# Mutating a nanobody against a DUF930 protein

Our target is a DUF930 domain-containing protein from Hyphomicrobiales: MRRLACALALLLSSAPCSAADAGLAASLRRLEPETRFHQLCDIETMRRIQEEGGPLKPDRMVMDAIRPATATGDTLSGSGAAIRSGGKWYRLAFSCRATGDRMRVLALTYRVGAAIPQKDWESYGLWR

Our starting nanobody, numbered sequentially like the target, is: QVQLQESGGGLVQAGGSLRLSCATSTHLPPDMNYAWFRQAPGKEREFVAVLRPRRPRTDYANSVKNRFTISRDNAKNTVYLQMNSLKPEDTAVYYCAAGPGGLLLLGGWPKSNWGQGTQVTVSS

Predicted structure:
Amino acid sequence: MRRLACALALLLSSAPCSAADAGLAASLRRLEPETRFHQLCDIETMRRIQEEGGPLKPDRMVMDAIRPATATGDTLSGSGAAIRSGGKWYRLAFSCRATGDRMRVLALTYRVGAAIPQKDWESYGLWR
Amino acid sequence: QVQLQESGGGLVQAGGSLRLSCATSTHLPPDMNYAWFRQAPGKEREFVAVLRPRRPRTDYANSVKNRFTISRDNAKNTVYLQMNSLKPEDTAVYYCAAGPGGLLLLGGWPKSNWGQGTQVTVSS
């Protein structure tokens, strides 16, 4: 009886989460390391903001909307980033340290700021 | 509706070159990003190159770095993919896509913003 219950639970545990993680890793590995670094940090920053449990559910990030981002060694940081949530753009500052192969984030801090007025979106390269 | 049309595909011997074109019949915002993707038989569509006009930047898949060049002619509303030193593994249907800023690998390119594709075949 216990063996049948474990078999059913194992079938359910093959859910898309594992396939999505494998697909993301494959996609990242196909990128040049610098591009991979940028995409990894964008994805992880949005994921952590969503996991924070607040009202923001980001679906886009532009790491250099207001000011350029800077890579120094294994750390990519920016004080002029933006994230989109619920059809609005918000200021964002972040610092993202990754492994040398740019496949994993080792440390990440971020601060979400004020909404960016829509009149400024075009000049920052931000679109609805 | 964004209308994109790829052209320039064909049959070429390994080591050869092709230039793909992606034209739009509609004016797009000047900060629109353009990308090329490709799909070989039995494989998922994969990223090839992207042109981001703001803080101008181009990015490439590892497999095509230093062989392919993406560029844009604003006067003609056309994006190009110059493909040099072609290999049999470059054989695929090549798709042009357009998208706004903030694009991610995961769903950053809506399917309504793609062309119909152009076949590139590289013989050994």
């Amino acid at each position: 009886m216990r063996r049948l219950a474990c078999a059913l639970a194992l079938l359910l545990s093959s859910a898309p989460c594992s396939a999505a993680d494998a697909g993301l890793a494959a996609s990242l590995r196909r990128l040049e390391p610098e591009t991979r670094f940028h995409q990894l940090c964008d994805i992880e920053t949005m994921r952590r903001i969503q996991e924070e449990g607040g009202p923001l559910k980001p679906d886009r990030m532009v790491m250099d909307a207001i000011r350029p981002a800077t890579a120094t060694g294994d750390t990519l940081s920016g004080s002029g980033a933006a994230i989109r949530s619920g059809g609005k753009w918000y200021r964002l500052a972040f610092s993202c340290r990754a492994t040398g192969d740019r496949m994993r984030v080792l440390a990440l801090t971020y601060r979400v700021g004020a909404a960016i007025p829509q009149k400024d979106w075009e000049s920052y390269g931000l679109w609805r | 509706q964004v209308q994109l049309q790829e052209s320039g595909g064909g049959l070429v011997q390994a080591g050869g070159s092709l230039r793909l074109s992606c034209a739009t019949s509609t004016h797009l915002p000047p900060d629109m990003n353009y990308a090329w993707f490709r799909q070989a038989p039995g494989k998922e569509r994969e990223f090839v190159a992207v042109l981001r006009p703001r803080r101008p930047r181009t990015d490439y898949a590892n497999s095509v770095k230093n062989r392919f060049t993406i560029s844009r002619d604003n006067a003609k509303n056309t994006v190009y993919l110059q493909m040099n030193s072609l290999k049999p593994e470059d054989t695929a249907v090549y798709y042009c896509a357009a998208g706004p800023g903030g694009l991610l690998l995961l769903g950053g390119w809506p399917k309504s913003n793609w062309g119909q594709g152009t076949q590139v075949t590289v013989s050994s």

Every structure and binding effect here comes from computation, not experiment.

## 1. D31V, R54G, D59T

With D31V, R54G and D59T, the binder is predicted to hold the target far less firmly. In our template, the best design so far, R54 in CDR2 hydrogen-bonds to the target backbone at A65, S123 and Y124. Glycine has no side chain to do that, a plausible cost, although this candidate yields no reliable pose to inspect.

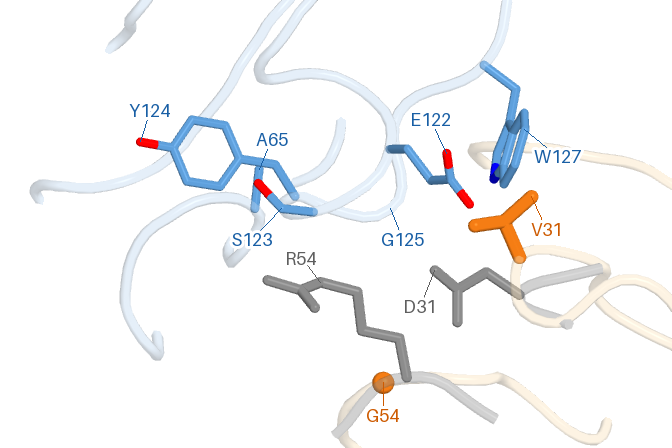
R54G and D31V overlaid on the template's pose near target Y124 and W127, with old side chains gray, new ones orange and target residues blue. Throughout, dashed lines are the polar contacts of just the one model drawn; the text goes by what most predictions agree on, which may be fewer bonds.

## 2. R54A, R55N

Given R54A and R55N, we expect greatly diminished binding. The template's R55 hydrogen-bonds to the target backbone from D64 to I66, so both backbone-binding arginines go at once. Shorter side chains probably cannot reach, but the new placement is uncertain.

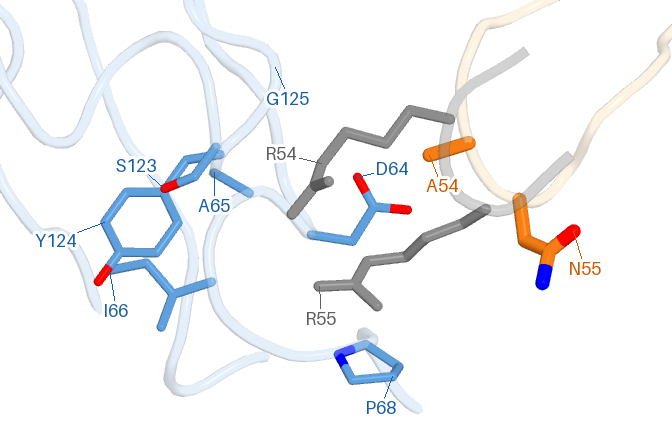
R54A and R55N overlaid on the template's pose near target D64, A65 and Y124.

## 3. D31G, K111E

Under D31G and K111E, predicted binding is far better. In CDR3, K111 has no lasting partner, whereas E111 forms a salt bridge with target R60. Binder L106 also gains packing against target L31, while position 31 in CDR1 only grazes the target either way. The charge reversal is the likely explanation, though we cannot separate the mutations. We carry both into our new template.

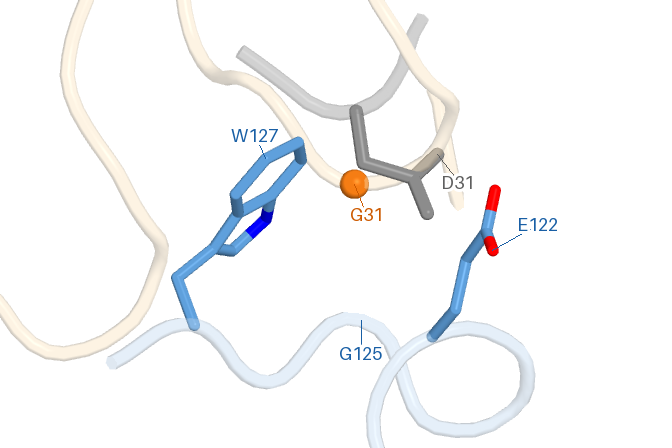
D31G beside target E122, G125 and W127.

## 4. L103S, L106F, W109D

For L103S, L106F and W109D, the computed verdict is strongly unfavorable. The binder shifts, and F106 keeps none of the leucine's packing against target S27, L28 and L31. D109 pairs with target R60, but that salt bridge apparently cannot compensate.

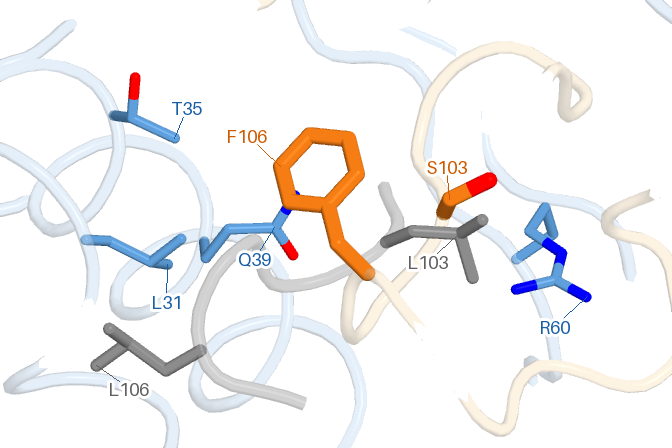
L106F and L103S near target L31 and Q39, with the template overlaid on the new pose.

## 5. R54L, L105N, L106M

Compared with the template, the candidate carrying R54L, L105N and L106M shows a large loss of predicted affinity. Leucine cannot make R54's side-chain hydrogen bonds, and we also replace the leucines lying against target Q39, L28 and L31. Without a trustworthy pose, the cause stays open.

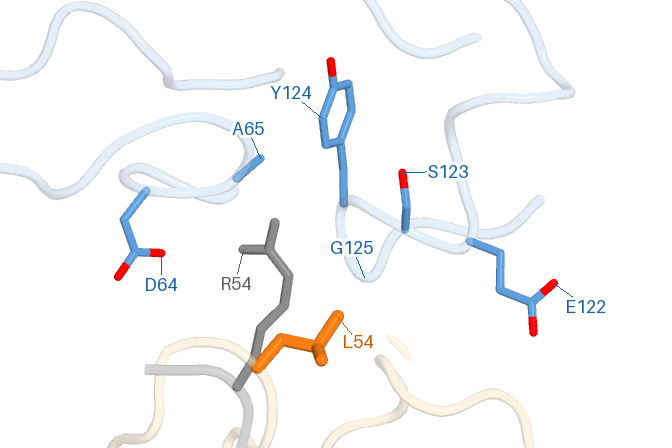
R54L beside target D64, A65, S123 and Y124.

## 6. D59T, P100D

If we make D59T and P100D, modelled binding is severely compromised. Locally, little explains it: T59 still hydrogen-bonds to target T35, and D100 trades packing on target R60 for a salt bridge. But the binder moves, and its R54 and R57 lose hydrogen bonds to target S123 and H38. Perhaps the rigid proline helps set the pose.

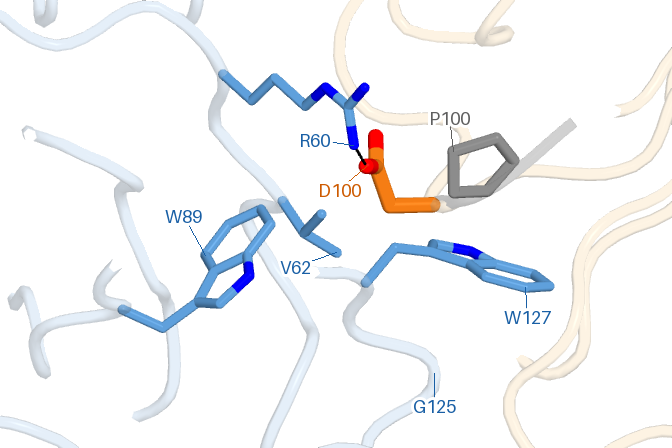
P100D among target R60, W89 and W127.

## 7. R55Y, G101M, E111D

With R55Y, G101M and E111D, the predicted grip is much weaker. Tyrosine still rests against target D64 and P68 but lacks the charge to pair with D64. D111, one carbon shorter than glutamate, loses target R60. Two missing salt bridges plausibly contribute.

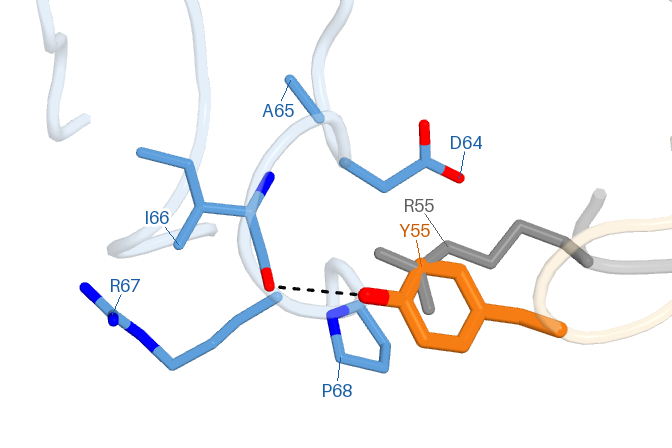
R55Y beside target D64, I66 and P68.

## 8. P29D, L104F, L106I

Given P29D, L104F and L106I, we expect sharply diminished binding. D29 gives up the proline's packing on target W127. F104 leaves target I43 and M46 for Q39, and I106 leaves target S27, L28 and L31 for L24. Neighboring binder leucines take over some of this hydrophobic surface, seemingly not enough.

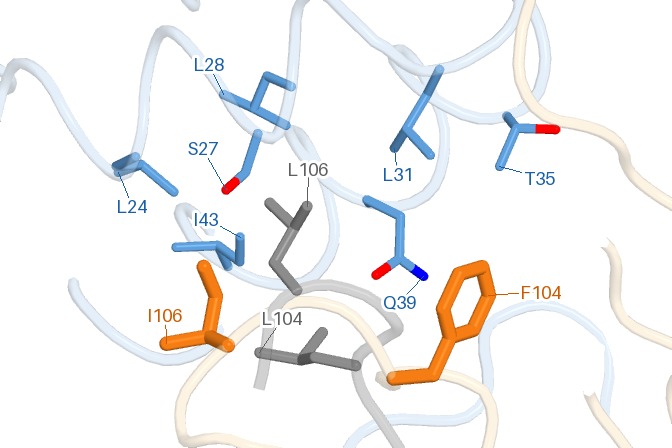
L104F and L106I among target L24, L28, Q39 and I43.

## 9. R54K, R57K

Under R54K and R57K, computed binding is far worse. Both mutations preserve charge, yet K54 loses hydrogen bonds to target D64 and A65, and K57 exchanges target H38 for E34. The pose changes too, separating binder L106 from target L28 and L31, and binder E111 from target R60. Those distant losses may matter as much as the local ones.

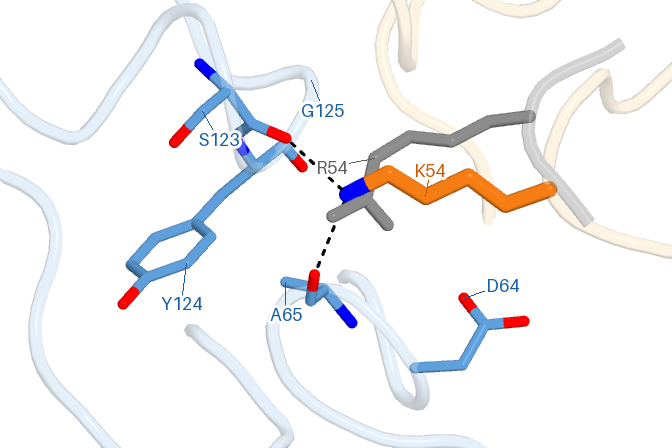
R54K beside target A65, S123 and Y124.

## 10. P29D, L103K

For P29D and L103K, the predicted verdict is heavily unfavorable. We replace the proline touching target W127 and put a positive charge where L103 brushes target R60. Lost packing and repulsion are reasonable guesses, but no dependable pose emerges.

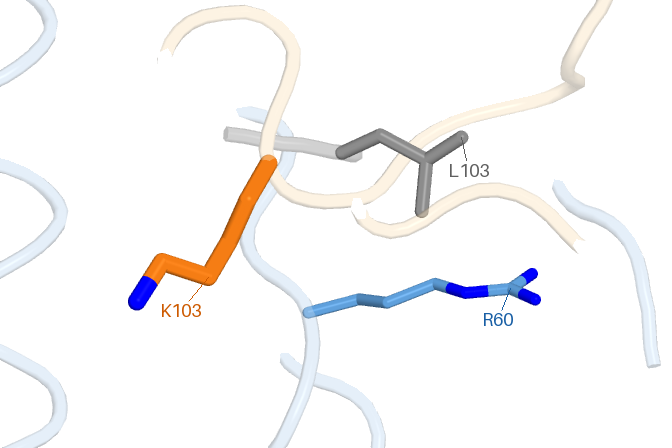
L103K overlaid on the template's pose near target R60.

## 11. R55P, D59E

Against the template, the candidate carrying R55P and D59E shows a steep drop in modelled affinity. E59 keeps its hydrogen bond to target T35, but P55 loses the arginine's whole hold on target D64 and P68. The binder shifts, and its L106 comes off target S27, L28 and L31, so both loops appear to suffer.

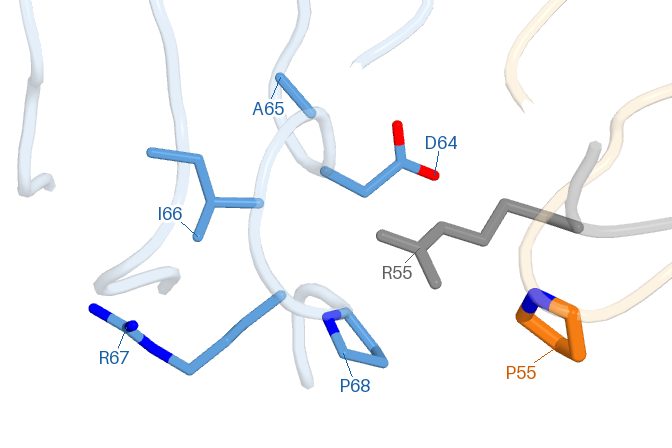
R55P beside target D64 and P68.

## 12. R54K, L106F, G107S

If we make R54K, L106F and G107S, binding is predicted to improve. F106 keeps target S27, L28 and L31 and adds L24 and I43, suggesting that the larger ring fills this hydrophobic patch more fully. K54 retains target A65 and Y124, while S107 makes no persistent contact. Notice that R54K and L106F each appear in an earlier losing candidate, so the accompanying mutations matter. All three enter the template.

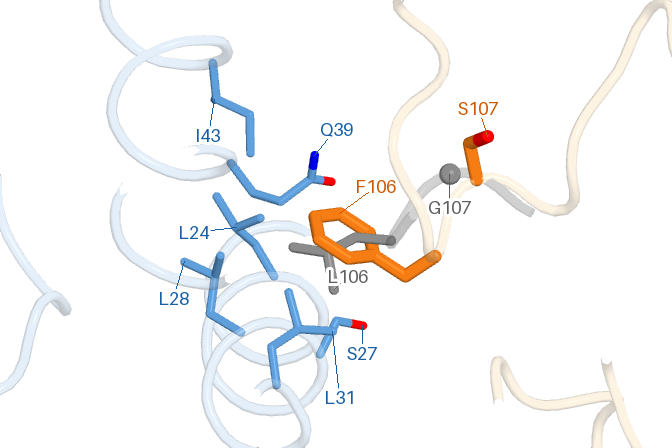
L106F and G107S near target L24, L28, L31 and I43.

## 13. R57Q, D59V, L103Y

With R57Q, D59V and L103Y, the modelled hold is far looser. Q57 lets go of target H38, and valine's side chain cannot hydrogen-bond to target T35. Y103 gains target Q39, but the binder moves and its R55 loses target D64. The trade seems to cost too much of CDR2's polar network.

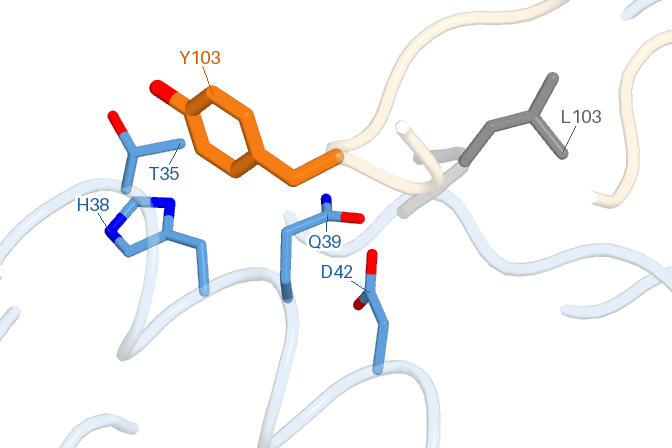
L103Y near target H38 and Q39, with the template overlaid on the new pose.

## 14. P29F, R55K, D59T

Given P29F, R55K and D59T, we expect much diminished binding. F29 still meets target W127, but K55 only skims target D64, suggesting that charge alone cannot replace this arginine. T59 loses the hydrogen bond to target T35, and binder E111 loses its salt bridges to target R60 and R84.

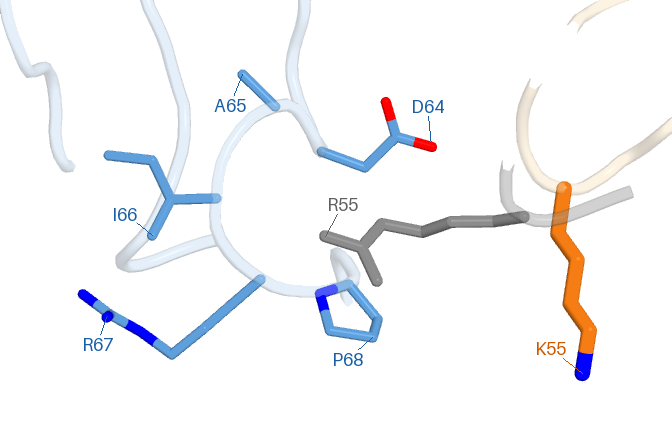
R55K beside target D64, R67 and P68.

## 15. P30V, G102N, F106L

Under P30V, G102N and F106L, predicted binding is far worse. V30 stays peripheral and N102 gains a hydrogen bond to target D42, but the binder shifts and its L106 sits clear of the hydrophobic patch. Leucine packs there in earlier templates, so losing the flexible glycine may share the blame.

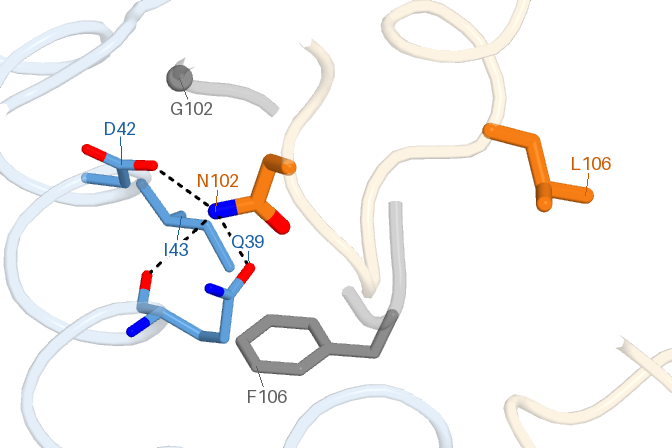
F106L and G102N near target D42 and I43, with the template overlaid on the new pose.

## What the predictions favor

Candidate 12 is our best, with far stronger predicted binding than the start. It carries D31G, R54K, L106F, G107S and K111E: QVQLQESGGGLVQAGGSLRLSCATSTHLPPGMNYAWFRQAPGKEREFVAVLRPKRPRTDYANSVKNRFTISRDNAKNTVYLQMNSLKPEDTAVYYCAAGPGGLLLFSGWPESNWGQGTQVTVSS

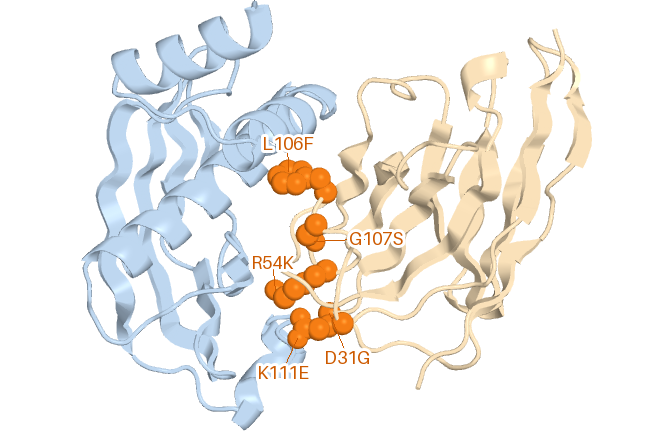
The final complex, with the target pale blue, the binder pale orange and mutated side chains as orange spheres.

So what does this target want? In CDR3, the predictions favor hydrophobic side chains against the target's helices: L104 on I43, L105 on Q39, and F106 across L24, L28, L31 and I43. They also favor glutamate at binder position 111, facing target R60 and R84.

In CDR2, they favor arginine or lysine at 54 to reach the target backbone, R55 for target D64, R57 for target H38 and D59 for target T35. Binder P29 and P100 supply packing against target W127.

Because mutations always come in groups here, each preference is an inference. Still, the predictions advise against shortening CDR2's basic side chains, making those prolines acidic, or accepting a new polar contact at the expense of established packing.